Substitutions in a minibinder against a Solimonas monooxygenase family protein

The target was an antibiotic biosynthesis monooxygenase family protein from Solimonas.

Target sequence: METPSPELESPELETPAPFIVVNTFTLKRGQLDAFIAAQRDGLLAMRGRIDGLLGSRLHRALERDQALLVSVFASRAAFERFRDGELFAAHRARLAPFIERTEPVFYAPAYAAGSV

Starting binder sequence: SSGGYVFFFANEATRRALLNYLFMLLRWALEEGDAAGAAHLISQILAVLREAGASKETIRKYVRVLRRLKKRYPEYFEEFEGEMRELERR

Co-folded model of the target and the binder:
């Protein structure tokens, strides 16, 4: 068996190409809290079942019935598989009664700083 | 924010994709000298590697990357040496 040689560099990690989905939800009047609860319940029910979902964070608007969801997928393909799959279809159906409009926008990372 | 209690790992490939992303962020923090950001990211990488279900191969691969970064930025890794050694023993 060959003795592994020390590497000046480990094999390069695959360059990540995370696909960031920022979804703005305009909720029906007075439905923000109900939406947040249903969104959280749905995410927890899907926990560990969404291939390629790296994480997400939901934000409540301070002065309107609006929410901002930031989700990070391993790739655009992973997002599209989730979007077109049964888990999301069921989740969307549970959220539909609260939602007036949703606006997704897609991003790539530019930089990060701090512990947020 | 509800405090981030949701686990997202569907499989080992997803865990590795998260690790690759955290390392990209860590490299940025190290290059900018962001000590608080770097410490946070190293801590998160170690937590992901400690999480139940991570394979020995994954742990070994990613701790090796941490070791290489430590060679270049040693002061950032002092407080994490014990955890890195513990993971290497798995």
């Amino acid at each position: 068996m060959e003795t592994p040689s020390p590497e000046l560099e480990s094999p390069e990690l695959e360059t990540p190409a995370p696909f960031i989905v920022v979804n703005t939800f305009t909720l029906k009047r007075g439905q923000l809290d109900a939406f947040i609860a249903a969104q959280r319940d749905g995410l927890l029910a899907m926990r560990g079942r969404i291939d390629g979902l790296l994480g997400s964070r939901l934000h409540r608007a301070l002065e309107r019935d609006q929410a901002l969801l930031v989700s990070v997928f391993a790739s655009r393909a992973a997002f599209e598989r989730f979007r077109d799959g049964e888990l999301f279809a069921a989740h969307r159906a549970r959220l539909a009664p609260f939602i007036e409009r949703t606006e997704p926008v897609f991003y790539a990372p530019a930089y990060a700083a701090g512990s947020v | 924010s509800s405090g981030g209690y949701v686990f997202f790992f569907a499989n080992e490939a997803t865990r590795r994709a998260l690790l690759n992303y955290l390392f990209m962020l860590l490299r940025w923090a190290l290059e900018e000298g962001d000590a608080a950001g770097a410490a946070h990211l190293i801590s998160q990488i170690l937590a992901v590697l400690r999480e139940a279900g991570a394979s020995k191969e994954t742990i070994r691969k990613y701790v090796r990357v941490l070791r290489r970064l430590k060679k270049r930025y040693p002061e950032y890794f002092e407080e994490f040496e014990g955890e890195m050694r513990e993971l290497e023993r798995r």

Every structure and binding outcome here was predicted by computation, and none was measured.

Round 1. The R27N+R64I variant was predicted to bind about as well as the template, meaning the best design so far, here the starting one. Binder R27 in helix 1 had only grazed target L13, and binder R64 in helix 3 had only grazed target S10. Neither replacement held a steady contact, so these arginines apparently had little to lose at this stage. The template was unchanged.

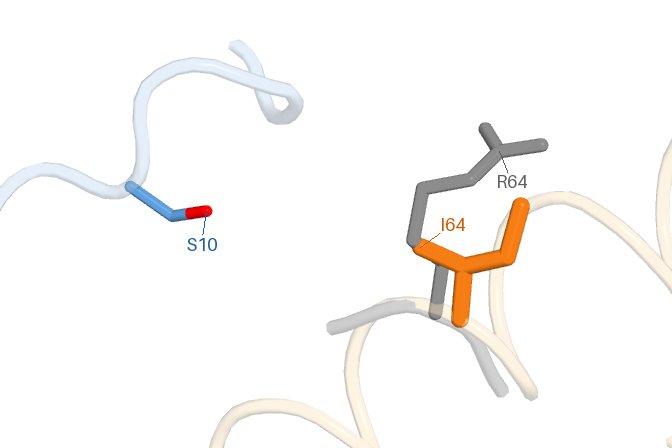
R64I beside target S10, with the old side chain in gray, the new one in orange and the target in blue. Dashes in these pictures mark polar contacts in a single prediction; only those that persist from model to model count as bonds in the text.

Round 2. V6E+F7Y+T14D was flagged for a possible loss of predicted affinity and was dropped. Binder T14 in helix 1 had hydrogen bonded to target D51 and the backbone of G52, while in the binder's N-terminal loop F7 lay against target R47 and V6 brushed it. The variant could not be placed reliably on the target. An aspartate facing target D51 could bring charge repulsion, although that substitution was not tested alone.

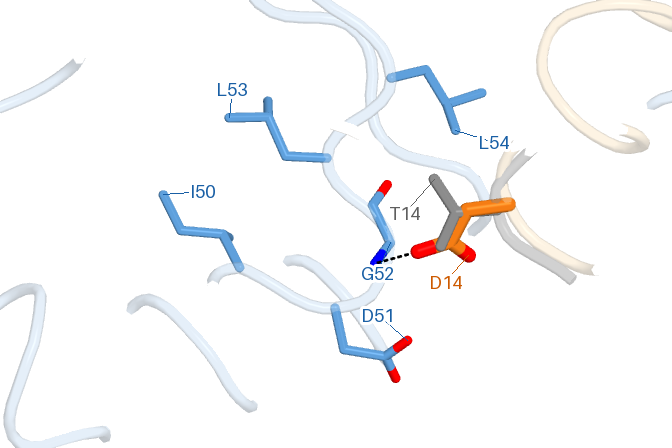
T14D with target residues I50 through L54.

Round 3. The predicted effect of V6D+A10K+L25Q on binding was a reduction, so the template stood. In the binder, loop residue A10 had rested on target D51, and V6 and helix 1 residue L25 had lightly touched target R47 and A112, respectively. No dependable binding arrangement emerged. Trading nonpolar side chains for charged or polar ones may have disturbed the interface or the binder's fold, but no single substitution could be blamed.

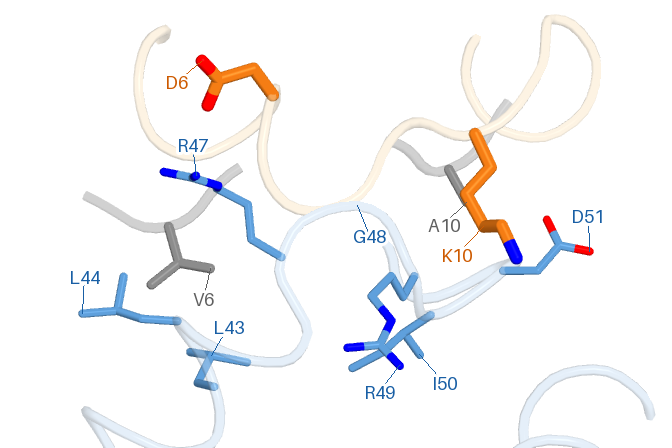
A10K and V6D with target L43, L44 and R47 through D51.

Round 4. Relative to the template, K61Q was expected to bind about the same and was not kept. Binder K61 in helix 3 had skimmed target L13, and glutamine skimmed target E12 and L13. One long polar side chain seemed as suitable as the other at this marginal contact.

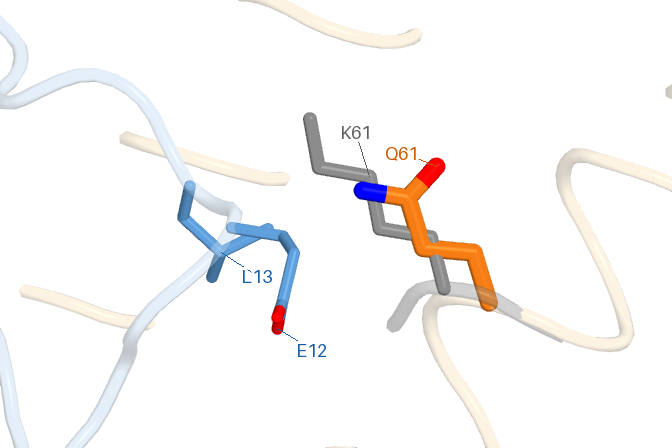
K61Q next to target E12 and L13.

Round 5. The N20Y variant was predicted to bind less avidly than the template and was discarded. Binder N20 in helix 1 had made only glancing contacts with target L13, E14 and P16, yet with tyrosine there the binder's placement became uncertain. Perhaps the ring was too large for the gap: a residue that makes little contact may still have no room to grow.

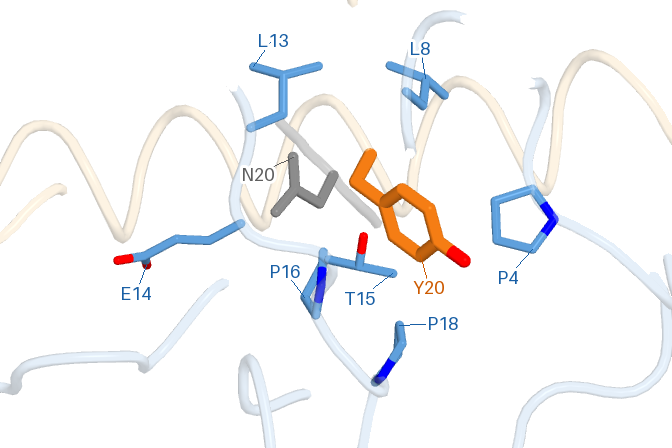
N20Y among target residues including L13, E14 and P16.

Round 6. The prediction for F8V+N11H+L25E signalled a possible affinity loss, and the template stayed. In the binder's loop, F8 had nestled against target L43, L54 and G55, and N11 had hydrogen bonded to target D51; binder L25 had only just reached target A112. The variant gave no trustworthy complex. Less hydrophobic packing, a disturbed hydrogen bond and the new charge were all plausible causes.

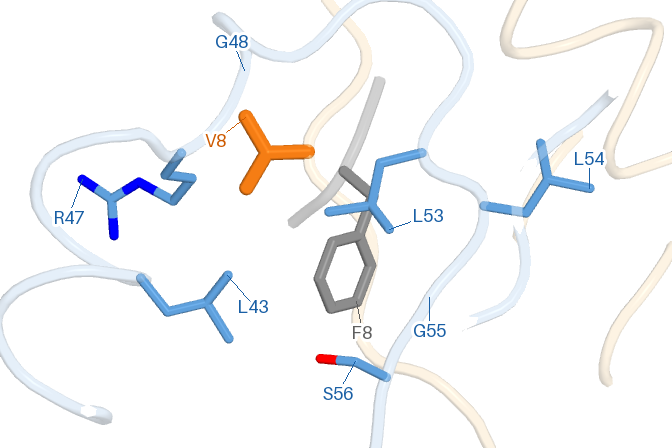
F8V, with the variant laid onto the earlier design's pose, near target L43, L54 and G55.

Round 7. Judged against the template, the computed effect of W28T on binding was neutral, and tryptophan was retained. Binder W28 in helix 1 had spread across target P109, A110, Y111 and A112, whereas threonine made no lasting contact. The contacts did not explain this tolerance, a reminder that a broad contact need not be an essential one.

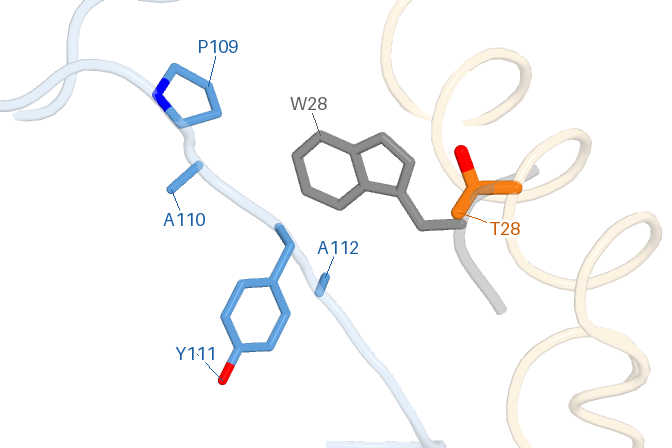
W28T with target P109 through A112.

Round 8. Compared with the template, M24F+R68H was predicted to bind much the same and was not adopted. Binder M24 in helix 1 had lain against target P16 and P109, but phenylalanine met only P16. Binder position 68 in helix 3 switched from target E9 to S10. The binder also shifted, so that its Y21 left target L54 and its W28 left target P109 and A110. Why these losses cost so little was unclear.

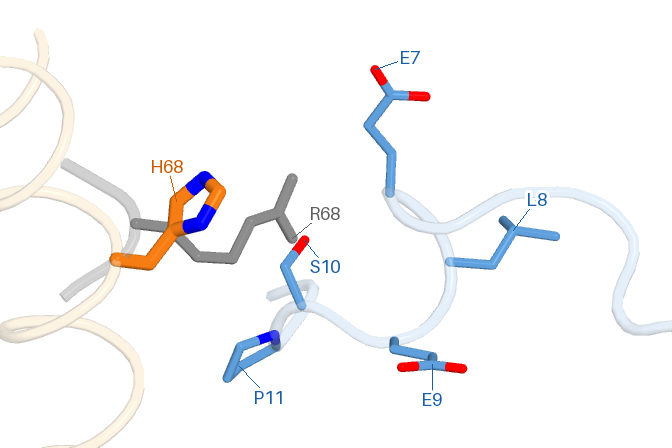
R68H alongside target E7 through P11.

Round 9. The Y5F+F8Y+L41R variant was predicted to bind more avidly than the template and replaced it. Binder Y5 had lacked a steady partner, but F5 settled on target L43 and L44, a hydrophobic surface suited to its ring. Binder position 8 moved from target L43, L54 and G55 to R47, adding a backbone-to-backbone hydrogen bond with target G48, and binder F7 gained target L53. In helix 2, binder R41 hydrogen bonded to the backbone of target V116, where leucine had held no contact. The gain could have come from the loop, the arginine or both.

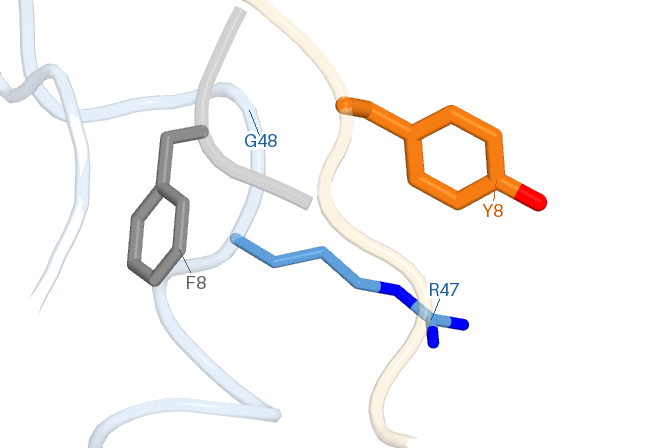
F8Y, with the old binder laid onto the new pose, beside target R47 and G48.

Round 10. R72F was flagged for a possible gain in predicted affinity and was carried forward. Binder R72 in helix 3 had not engaged the target consistently, whereas phenylalanine leaned on target E7 and L8. Elsewhere, binder Y73 met target L8, binder Y21 picked up target P109, and binder K61 hydrogen bonded to the backbone of target E12. The ring may have helped the target's N-terminal stretch settle along helix 3.

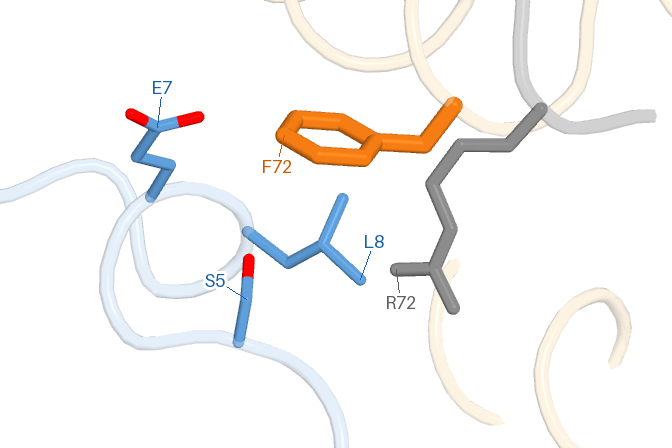
R72F with target S5, E7 and L8.

Round 11. The predicted effect of L18M on binding was a large improvement, and this variant became the template. Binder position 18 in helix 1 sat against target L54 both before and after, while binder A10 lost its packing against target D51. The contacts alone did not account for so large a gain. Methionine, being unbranched and flexible, may have fitted that hydrophobic spot more comfortably.

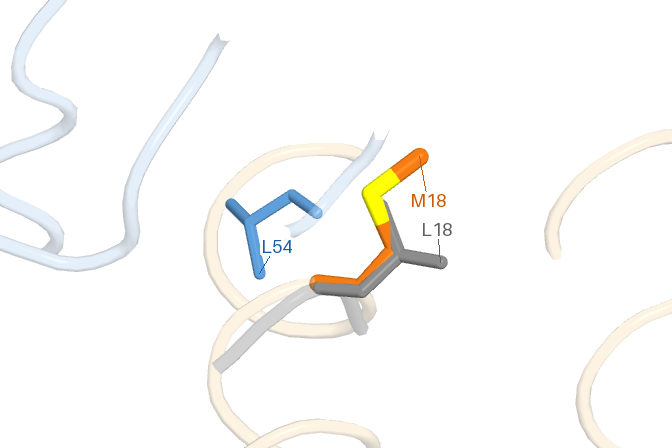
L18M beside target L54.

Round 12. Relative to the template, K61F was expected to bind worse and was rejected. Binder K61 had by now a hydrogen bond to the backbone of target E12, which a phenylalanine side chain cannot supply, and the ring found no stable partner. Binder M24 also lost its packing on target P16, binder R27 its hydrogen bond to target S10, and binder R68 its salt bridge with target E12. Given the earlier tolerance of glutamine, this position seemed to prefer a flexible polar side chain.

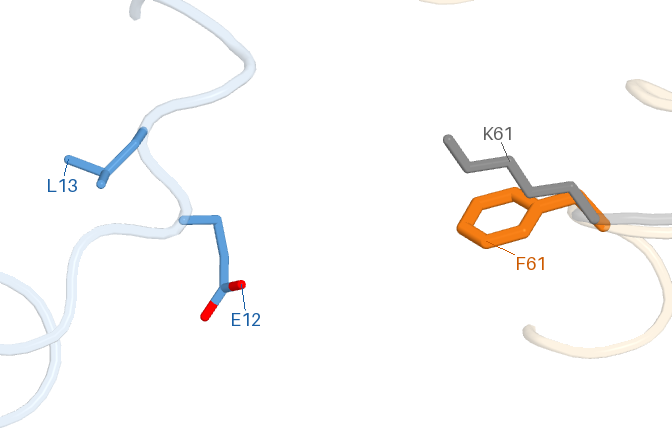
K61F with target E12 and L13.

Round 13. The H40I variant was modelled as binding less avidly than the template, so histidine stayed. Binder H40 in helix 2 had rested on target S115, and isoleucine covered both G114 and S115. The backbone of target G114 gained a hydrogen bond from binder R41 but lost the one with binder D34. A polar ring may have suited this glycine and serine stretch better than a branched hydrocarbon did.

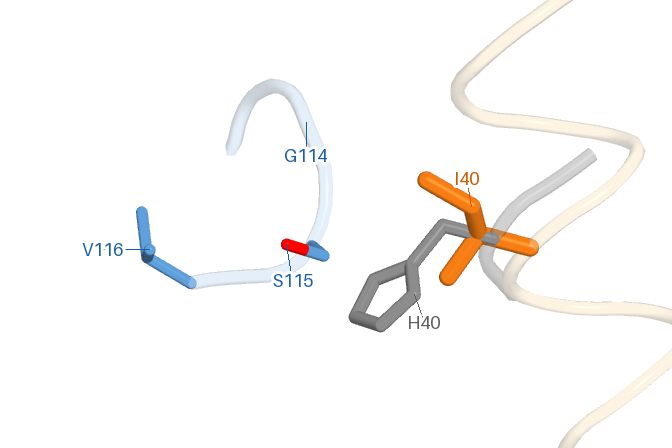
H40I with target G114, S115 and V116.

Round 14. A10H+E31L+V65T drew a flag for a possible large loss of predicted affinity and was set aside. Binder A10 had merely brushed target G48 through D51, while histidine hydrogen bonded to the G48 backbone and pressed against R49, I50 and D51. However, binder position 31 in helix 1 let go of target P4, and position 65 in helix 3 let go of target L13. Binder Y21, M24 and R27 also lost target P109, P16 and S10, respectively. These losses apparently outweighed any local benefit from histidine.

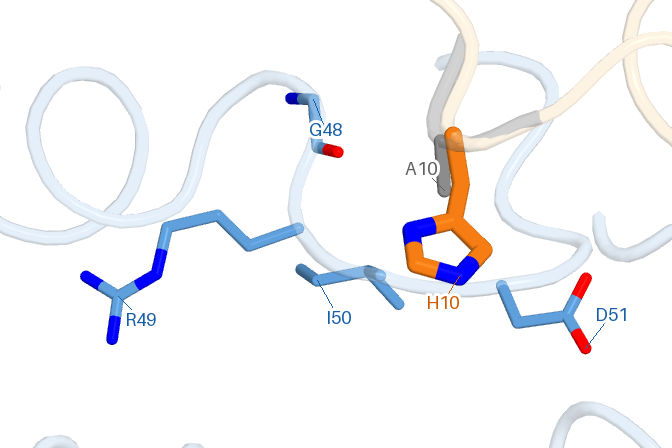
A10H with target G48 through D51.

Round 15. The computed effect of F7V+E31W+Y62F on binding was a large reduction, and the template was kept. Binder F7 had covered target L53, L54 and G55, but the smaller valine scarcely reached L53. Binder W31 did not keep the contact with target P4, and binder position 62 in helix 3 slid from target L13 to P11. Although binder R68 gained a salt bridge with target E9, binder M24, R27 and V65 lost target P16, S10 and L13, respectively. This round and the previous one both replaced binder E31, which suggested a role for it without isolating one.

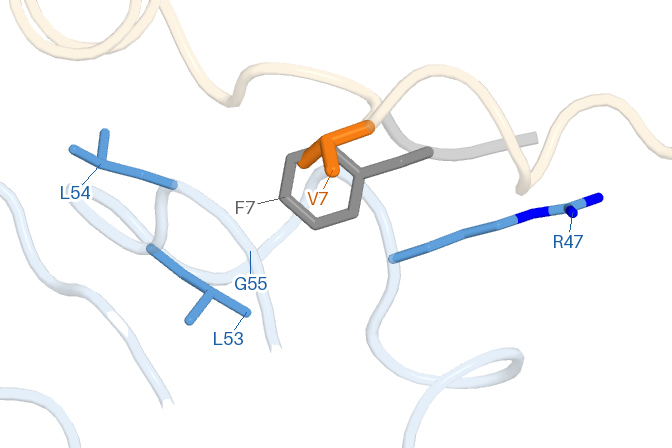
F7V with target R47, L53, L54 and G55.

Round 16. Against the template, F5L+V65P was predicted to bind better and was adopted. Binder L5 kept the contacts that phenylalanine had made with target L43 and L44, and added target R40. Binder P65 lay against target L13, as valine had. Proline often disrupts helices, but it is nonpolar, which may explain why it held a contact missing from the threonine variant. The two substitutions' contributions could not be separated.

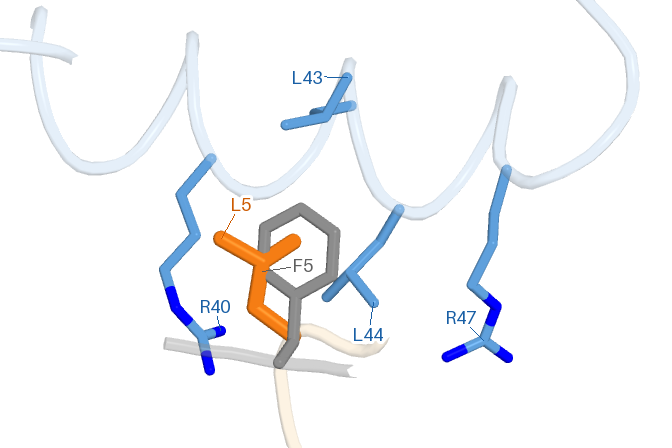
F5L with target R40, L43, L44 and R47.

The best design overall came from round 16. It carried Y5L+F8Y+L18M+L41R+V65P+R72F relative to the start and was predicted to bind far better, with a confidently modelled interface.

Final binder sequence: SSGGLVFYFANEATRRAMLNYLFMLLRWALEEGDAAGAAHRISQILAVLREAGASKETIRKYVRPLRRLKKFYPEYFEEFEGEMRELERR

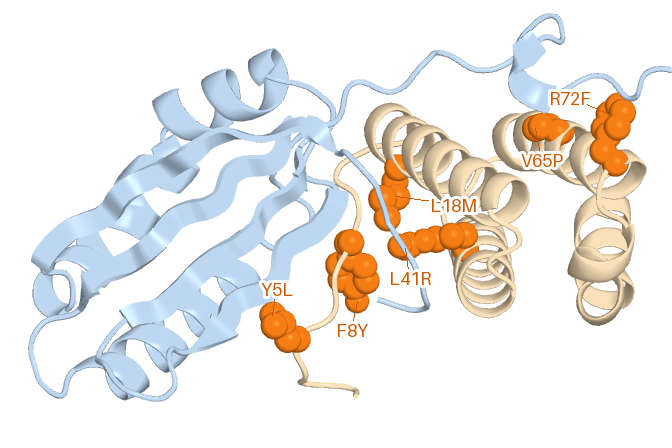
The whole final complex, with the target in pale blue, the binder in pale orange and the side chains that differ from the start as orange spheres.

Overall, the predictions favored hydrophobic side chains facing the target's leucines: binder L5 on target L43 and L44, binder F7 on target L53 through G55, and binder M18 and Y21 on target L54. Methionine at 18 gave the largest gain traceable to one substitution. Beside this patch, binder Y8 lay on target R47, and the small, neutral N11 and T14 hydrogen bonded to target D51.

Along the target's N-terminal stretch, the predictions favored an aromatic ring at binder position 72, which finally rested on target T3, P4 and E9. Binder F23, Y62 and P65 gave target L13 a largely nonpolar surround, binder M24 spanned target P16 and P109, and long polar side chains suited binder positions 61 and 68. At the target's C-terminus, the favored partners were polar, with binder D34, H40 and R41 hydrogen bonding to the backbone of target G114, S115 and V116, respectively. Binder W28, despite its broad contact, had appeared replaceable when tested.

The predictions argued against tyrosine at binder position 20, phenylalanine at 61 and isoleucine at 40. With less certainty, because the substitutions came in groups, they also disfavored shrinking the rings at 7 and 8 to valine, placing acids at 6 or 14, making 25 or 65 polar, and exchanging E31 for a hydrophobic residue.